The site on this DUF1877 domain-containing protein from Bacteroidota posed a mixed chemical problem: aromatic and aliphatic side chains that invite burial lay among aspartates and glutamates, which are costly to strip of water. Variants of an 82-residue helical minibinder were compared against it. All structures and outcomes were computed, with each effect inferred from a predicted interface rather than measured.

Target sequence: MSAIAEFRIIETNKLDELKEKSEVKTVKKGLFKKEKIDEFWTFLDSNSEKLKDFDWSGYVFGNLLIFLQEKKEINILDSEHDSIANWISEKRGISTIIFTYKLKELYLEKLNSVNITTEELIEFNKDFSEDSDPEFAKAELEGIKAISENLEKLTDNSKVIILTVG

Starting binder sequence: SREMRREVWGLLYFIIRSRLRAAGVKSRKLIRKAYKHVIKMSEDVDFDSPDQIEAYVEEALEFISEFVALAVALGLNDSDDD

Here is the predicted structure of the unmutated complex.
Amino acid sequence: MSAIAEFRIIETNKLDELKEKSEVKTVKKGLFKKEKIDEFWTFLDSNSEKLKDFDWSGYVFGNLLIFLQEKKEINILDSEHDSIANWISEKRGISTIIFTYKLKELYLEKLNSVNITTEELIEFNKDFSEDSDPEFAKAELEGIKAISENLEKLTDNSKVIILTVG
Amino acid sequence: SREMRREVWGLLYFIIRSRLRAAGVKSRKLIRKAYKHVIKMSEDVDFDSPDQIEAYVEEALEFISEFVALAVALGLNDSDDD
Repeated sequence: MSAIAEFRIIETNKLDELKEKSEVKTVKKGLFKKEKIDEFWTFLDSNSEKLKDFDWSGYVFGNLLIFLQEKKEINILDSEHDSIANWISEKRGISTIIFTYKLKELYLEKLNSVNITTEELIEFNKDFSEDSDPEFAKAELEGIKAISENLEKLTDNSKVIILTVG
Repeated sequence: SREMRREVWGLLYFIIRSRLRAAGVKSRKLIRKAYKHVIKMSEDVDFDSPDQIEAYVEEALEFISEFVALAVALGLNDSDDD
């Protein structure tokens, strides 16, 4: 079983409705009949643009984003929309991260200039998740490129990048 | 599988971080301490079994709620006269 990481771009003003759509709803269809309605993926797909495929394991982002925060002071997890992202993650059972234009302004140049080696990543991964696989660290480097490329697509606060892993 | 374990642990880390920060607790040491505990709770979990993963996550979420409540209670106790 492999995790798929998907990047999407969506209008910021759609986030509250995306949050609401993350819950499965029960609707009465008659006196004794109930139907469960799940609108999350339909709403997300209809209201966002799917970005370039990430060809490596989506699991890398779990370690990578913490490494960037803890070891490089690149705090792209400190999103204005953390509460929405976490709500969606809990309701859907997937990892959801929202990247904003403010985070691009604060961190993209540093992300593009910082020197990160597989050796550093292996050492962090050994401590963080008890796994020192060099191929996982190489995929984390590809994750850095993916984050950078997708942050470049933000031009103002009207849109955000959503990363789902699941 | 090992991949599923990484994913589940990663999700729990972000939940711990989010709930502690929402309660005003930004200590990276406390976030890591809670994370290490939920990792240890998974010691006997079969990560190829959806039922065992679900049960583990439910138990981990209960622990996280208790951990956050304790962290808040300790902060309230710090404001009392010594």

Each mutant was built on the current lead, initially the starting binder. The first carried glycine in place of Arg6 and proline in place of Arg17, both in helix 1. Arg6 had paired with target Asp131 and touched Phe136, while Arg17 had rested on target Leu77 and bridged to Asp78 and Asp82. Against the current lead, the mutant lost heavily on predicted binding. It could not be docked reliably, plausibly because it removed salt bridges and introduced residues that destabilize helices.

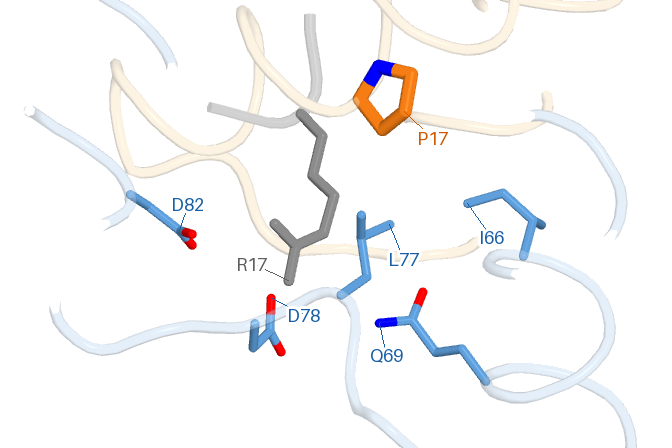
Proline (orange) in place of binder Arg17 (gray), with target Leu77, Asp78 and Asp82 among the residues in blue. The close-ups each come from a single predicted structure, whose polar contacts are dashed; the text counts only contacts that most of the models share.

Leucine in place of Glu7 altered a helix 1 residue that had lain against target Tyr59 and hydrogen-bonded to it. Modelled binding held about steady, and the replacement was not kept. The leucine met target Val165, while binder Tyr35 lost its hydrogen bond to the backbone of target Phe128. New nonpolar packing may have offset the polar losses.

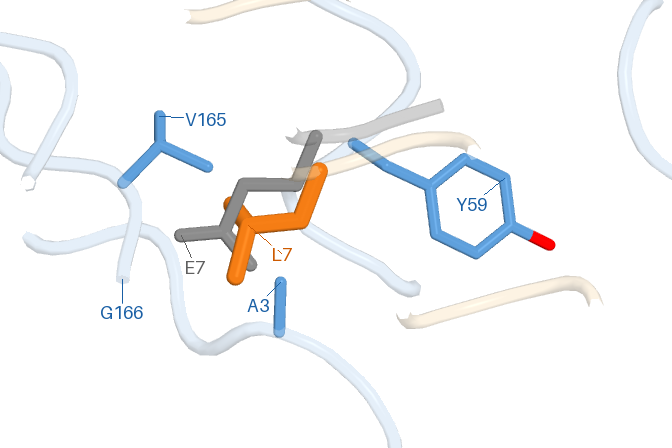
Leucine in place of binder Glu7, near target Ala3, Tyr59 and Val165.

In helix 2, lysine in place of Arg28 was combined with histidine in place of Lys36. Arg28 had formed a salt bridge with target Glu70, and Lys36 a hydrogen bond to the backbone of target Asp127. The pair was predicted to disfavor complex formation. No dependable binding geometry emerged, although the shorter side chains may have reached their partners less easily.

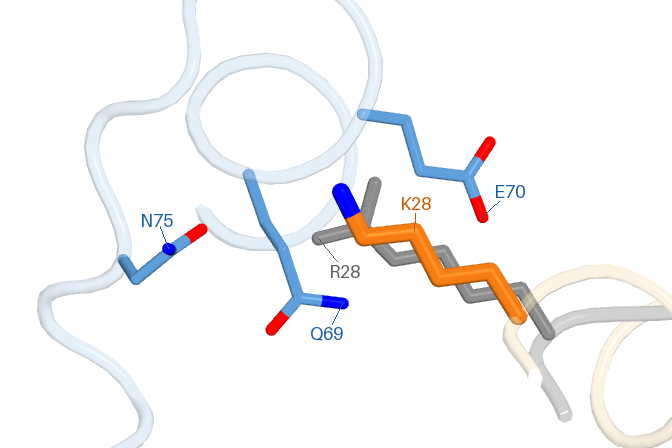
Lysine in place of binder Arg28, near target Gln69, Glu70 and Asn75.

Lysine in place of Val57 changed a helix 3 residue that had no persistent contact with the target. Predicted affinity was much higher, and this mutant became the current lead. The lysine made no persistent contact either, but binder Arg2 and Arg6 gained salt bridges to target Asp133. Binder Arg32 settled against target Phe128, whose backbone lost its hydrogen bond from binder Tyr35. The benefit was presumably indirect, perhaps through the binder's fold or added positive charge near an acidic target.

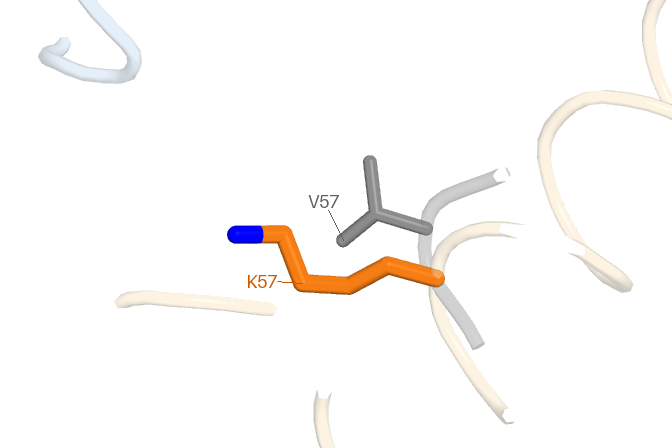
Lysine in place of binder Val57, with no target residue near enough to draw.

Glutamine in place of Arg6 removed a charge that had paired with target Asp131 and Asp133, on a side chain lying against target Tyr59 and Phe136. The mutant won by a wide margin on predicted binding and became the current lead. Gln6 stayed on Tyr59 and hydrogen-bonded to target Ser129. Binder Glu7 moved from Tyr59 to target Ala3, and binder Leu11 and Phe14 reached target Ile94 and Leu65, respectively. A smaller, neutral residue may have seated helix 1 better, outweighing the lost salt bridges, which included that from binder Arg17 to target Asp82.

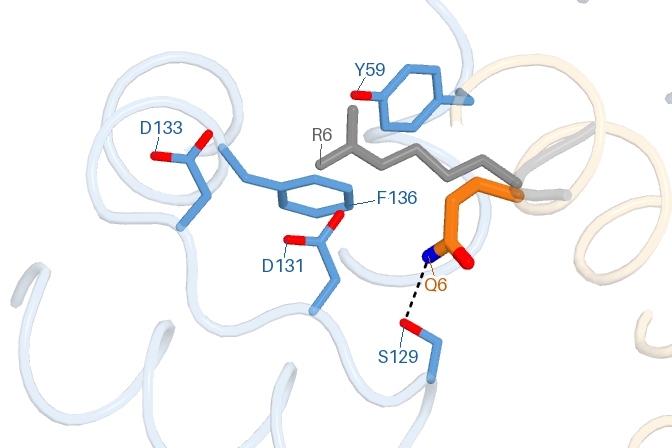
Glutamine in place of binder Arg6, near target Tyr59, Ser129, Asp131 and Phe136.

Tryptophan in place of Tyr35 enlarged a helix 2 ring that had leaned on target Phe128. Modelled binding deteriorated sharply. The complex could not be placed with confidence, so poor accommodation of the larger ring remained a conjecture.

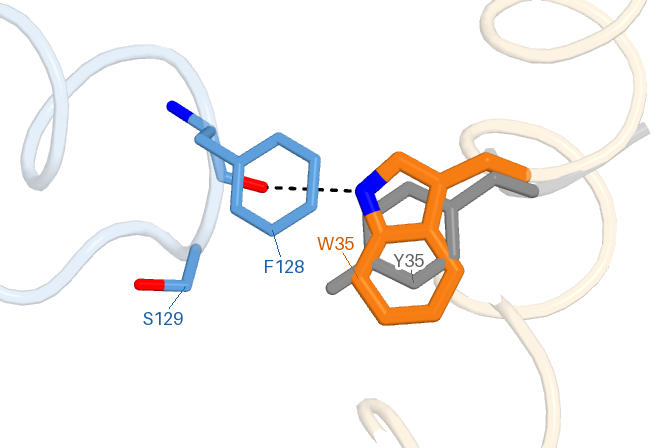
Tryptophan in place of binder Tyr35, near target Phe128 and Ser129.

The next mutant had leucine in place of Met4, which had touched target Met1, and tryptophan in place of Gln6, the partner of target Tyr59 and Ser129. Together they were expected to disfavor complex formation strongly. Leu4 still touched Met1, and Trp6 lay against target Tyr59, Asp131 and Phe136. However, the Ser129 hydrogen bond disappeared, and binder Glu7, Trp9 and Phe14 lost packing, suggesting that the bulky indole displaced the helix.

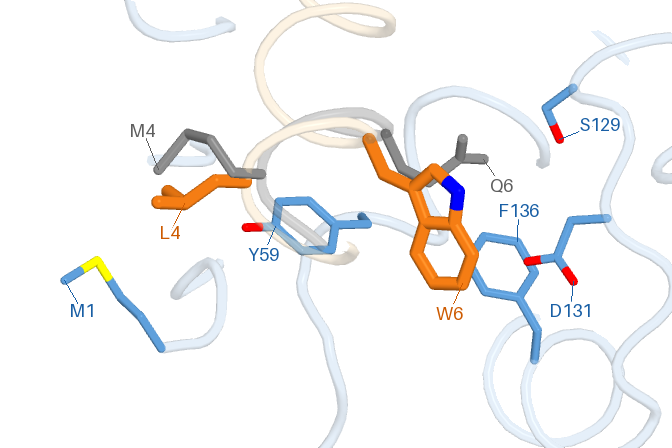
Tryptophan in place of binder Gln6 and leucine in place of Met4, near target Met1, Tyr59 and Phe136.

Aspartate in place of Glu7 was paired with glutamate in place of Leu11. Glu7 had touched target Ala3, while Leu11 had nestled against target Ser89, Gly93 and Ile94, with a backbone hydrogen bond to Ser95. Computed affinity was much lower. Asp7 hydrogen-bonded to target Tyr59, but Glu11 found no lasting partner, and binder Gln6 left target Tyr59 and Ser129 for Asp131. A carboxylate was probably ill suited to the leucine's niche, though the replacements were not separated.

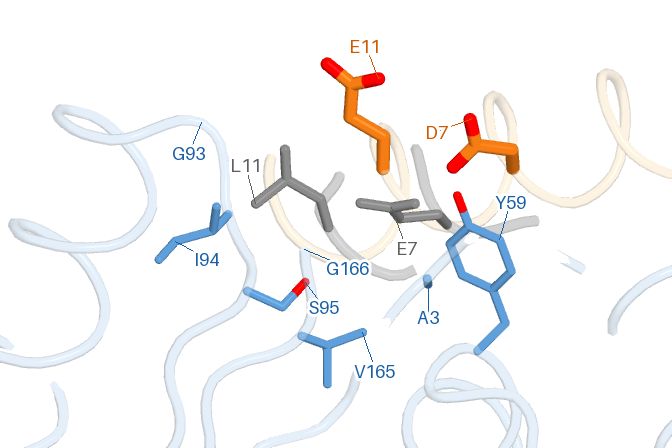
Aspartate in place of binder Glu7 and glutamate in place of Leu11, near target Ala3, Tyr59 and Ile94.

Methionine in place of Gln6 and leucine in place of Glu7 changed the neighbors that had contacted target Tyr59, Ser129 and Ala3. The mutant roughly tied with the current lead on predicted binding and was set aside. Met6 lay against target Tyr59, Ser129 and Phe136, and Leu7 against target Ala3, Tyr59 and Val165. Broader packing may have compensated for the missing hydrogen bond.

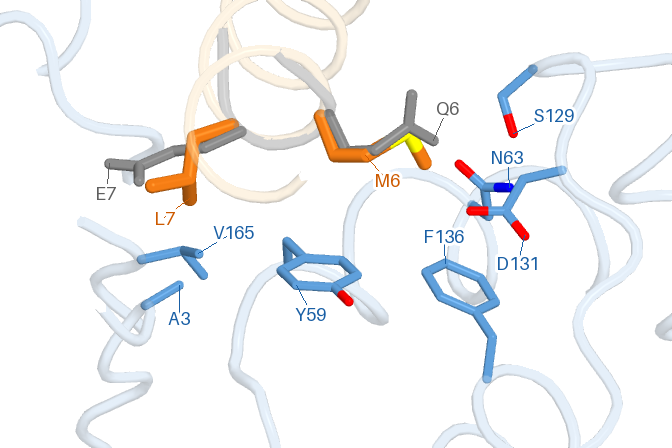
Methionine in place of binder Gln6 and leucine in place of Glu7, near target Tyr59, Ser129, Phe136 and Val165.

Arginine in place of Leu11 came with tyrosine in place of Phe14. Leu11 had sat by target Gly93 and Ile94, and Phe14 in a largely nonpolar patch of target Gly62, Leu65, Ile66, Leu77, Ser95 and Ile97. Modelled binding fell steeply. Arg11 only grazed the target, while Tyr14 hydrogen-bonded to the Gly62 backbone but lost Leu65 and Ser95. Added polarity at either position could have disturbed the close fit.

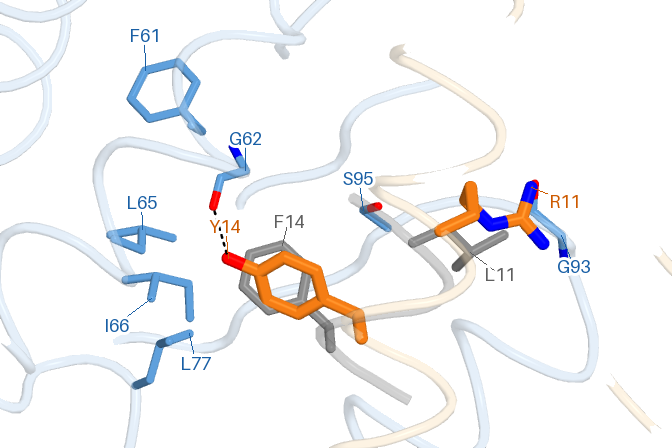
Tyrosine in place of binder Phe14 and arginine in place of Leu11, near target Gly62, Leu65, Leu77 and Ser95.

Also in helix 1, tyrosine in place of Gly10 accompanied leucine in place of Ile15. Gly10 had just brushed target Ser95, and Ile15 had rested on target Glu90. The combination was predicted to hinder complex formation greatly. Leu15 kept the Glu90 contact and Tyr10 met target Gly62 and Ser95, but binder Gln6 lost target Tyr59 and Ser129. The new ring may have acted as a wedge where glycine had allowed a close approach.

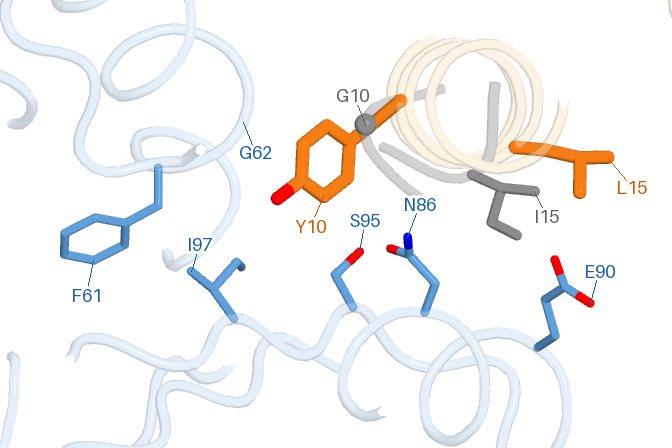
Tyrosine in place of binder Gly10 and leucine in place of Ile15, near target Gly62, Glu90 and Ser95.

Valine was introduced in place of both Glu3, which had lain against target Tyr59, and Arg21, which had paired with target Asp78. Predicted affinity turned out far lower. No reliable arrangement was obtained, and the lost salt bridge and valine's modest helix propensity were both possible causes.

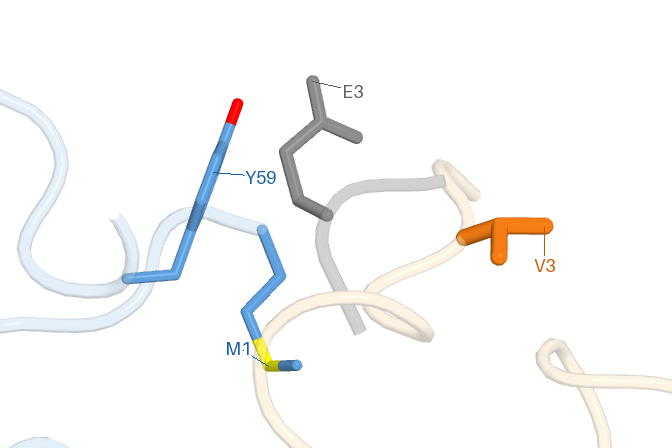
Valine in place of binder Glu3, overlaid on the earlier design's pose, near target Met1 and Tyr59.

Another mutant carried asparagine in place of Leu11 and lysine in place of Arg32. Leu11 had covered target Ser89, Gly93 and Ile94, while Arg32 in helix 2 had bridged to target Glu70 and Asp127 and touched Phe128. It lost to the current lead by a large margin on computed binding. Its contacts were too uncertain to read, but the result fitted a nonpolar preference at position 11 without excluding a role for Arg32.

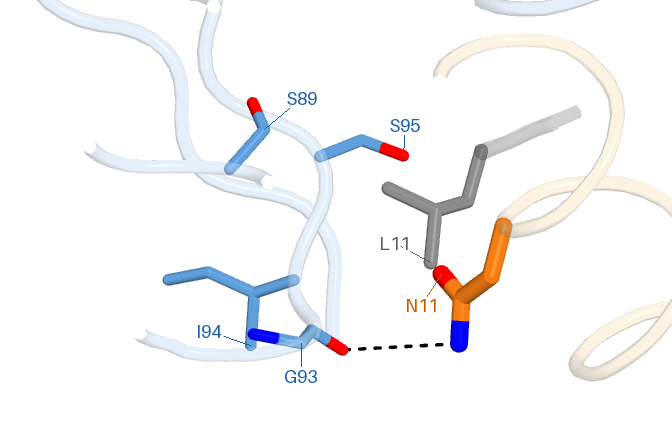
Asparagine in place of binder Leu11, near target Ser89, Gly93, Ile94 and Ser95.

Asparagine in place of Gln6 shortened the amide that had reached target Tyr59 and Ser129, and serine in place of Lys57 changed a residue that had only skimmed target Gly93. Modelled binding worsened greatly. Asn6 scarcely reached target Ser129 and Asp131, Ser57 had no stable partner, and binder Phe14 lost target Leu65 and Ser95. Shorter reach, loss of the lysine, or both could have been responsible.

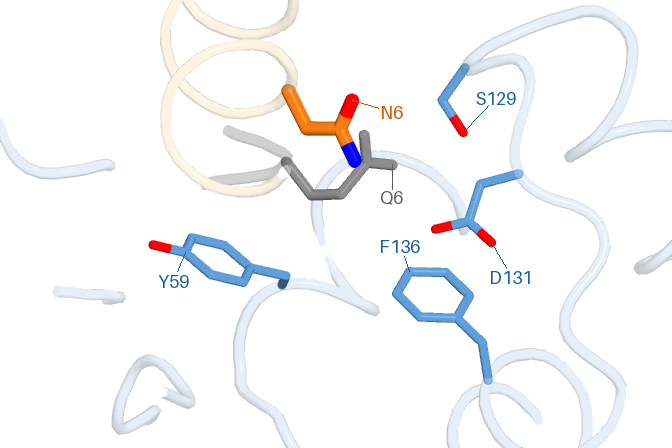
Asparagine in place of binder Gln6, near target Tyr59, Ser129 and Asp131.

Leucine in place of Glu7 was next combined with glycine in place of Ser18. Glu7 had touched target Ala3, and Ser18, further along helix 1, had hydrogen-bonded to target Asp82 and rested on Asn86. The pair was predicted to favor complex formation, and the mutant became the current lead. Leu7 contacted target Ala3, Val165 and Gly166, while Gly18 hardly met Asn86. Binder Arg17 regained its salt bridge to Asp82 and binder Gln6 reached target Phe136, although binder Phe14 lost target Leu65 and Ile66. Since earlier Leu7 mutants had only tied, room made by the glycine may have contributed, but it was never tested alone.

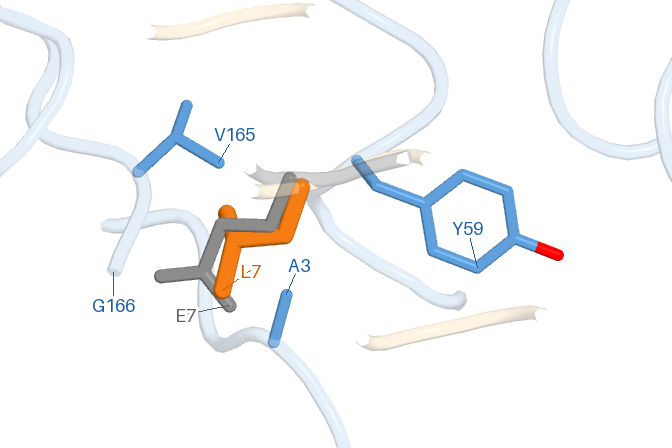
Leucine in place of binder Glu7, near target Ala3, Val165 and Gly166.

Methionine in place of Leu7 altered the side chain touching target Ala3, Val165 and Gly166. Predicted affinity was essentially unchanged, and leucine was retained. Met7 kept only Ala3, suggesting that the other contacts added little.

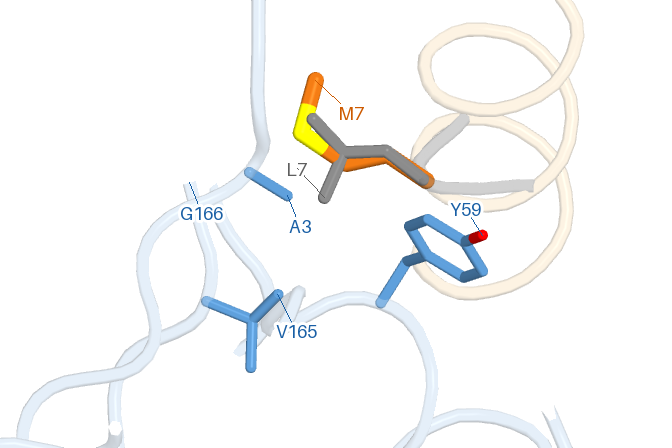
Methionine in place of binder Leu7, near target Ala3, Tyr59, Val165 and Gly166.

The best design thus carried Gln6, Leu7, Gly18 and Lys57. Its interface was confidently modelled, and its predicted binding was far better than that of the starting binder.

Final binder sequence: SREMRQLVWGLLYFIIRGRLRAAGVKSRKLIRKAYKHVIKMSEDVDFDSPDQIEAYKEEALEFISEFVALAVALGLNDSDDD

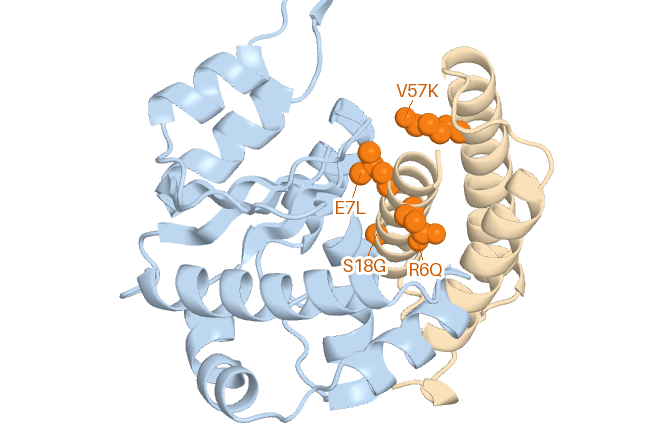
The final complex, with the target pale blue, the binder pale orange and side chains that differ from the start as orange spheres.

Overall, the predictions favored a binder whose helix 1 had a nonpolar center: Leu11 against target Gly93 and Ile94, Phe14 against target Leu77 and Ile97, and Tyr13 against target Ile66 and Phe128, with Tyr35 from helix 2 also on Phe128. Around it, binder Arg2, Arg17, Arg19, Arg21, Arg28 and Arg32 paired with target carboxylates. The clearest preferences were glutamine over arginine at position 6, facing target Tyr59 and Ser129, and lysine over valine at position 57, despite its minimal contact. Position 7 tolerated glutamate, leucine or methionine, and glycine at 18 was favored together with Leu7.

The predictions argued directly against tryptophan at binder position 35. Less certainly, because these replacements came in pairs, they disfavored polar or charged residues at 11, very short or bulky ones at 6, tyrosine at 10 or 14, proline within helix 1, and shortening or removing the basic side chains at 17, 21, 28, 32 and 36.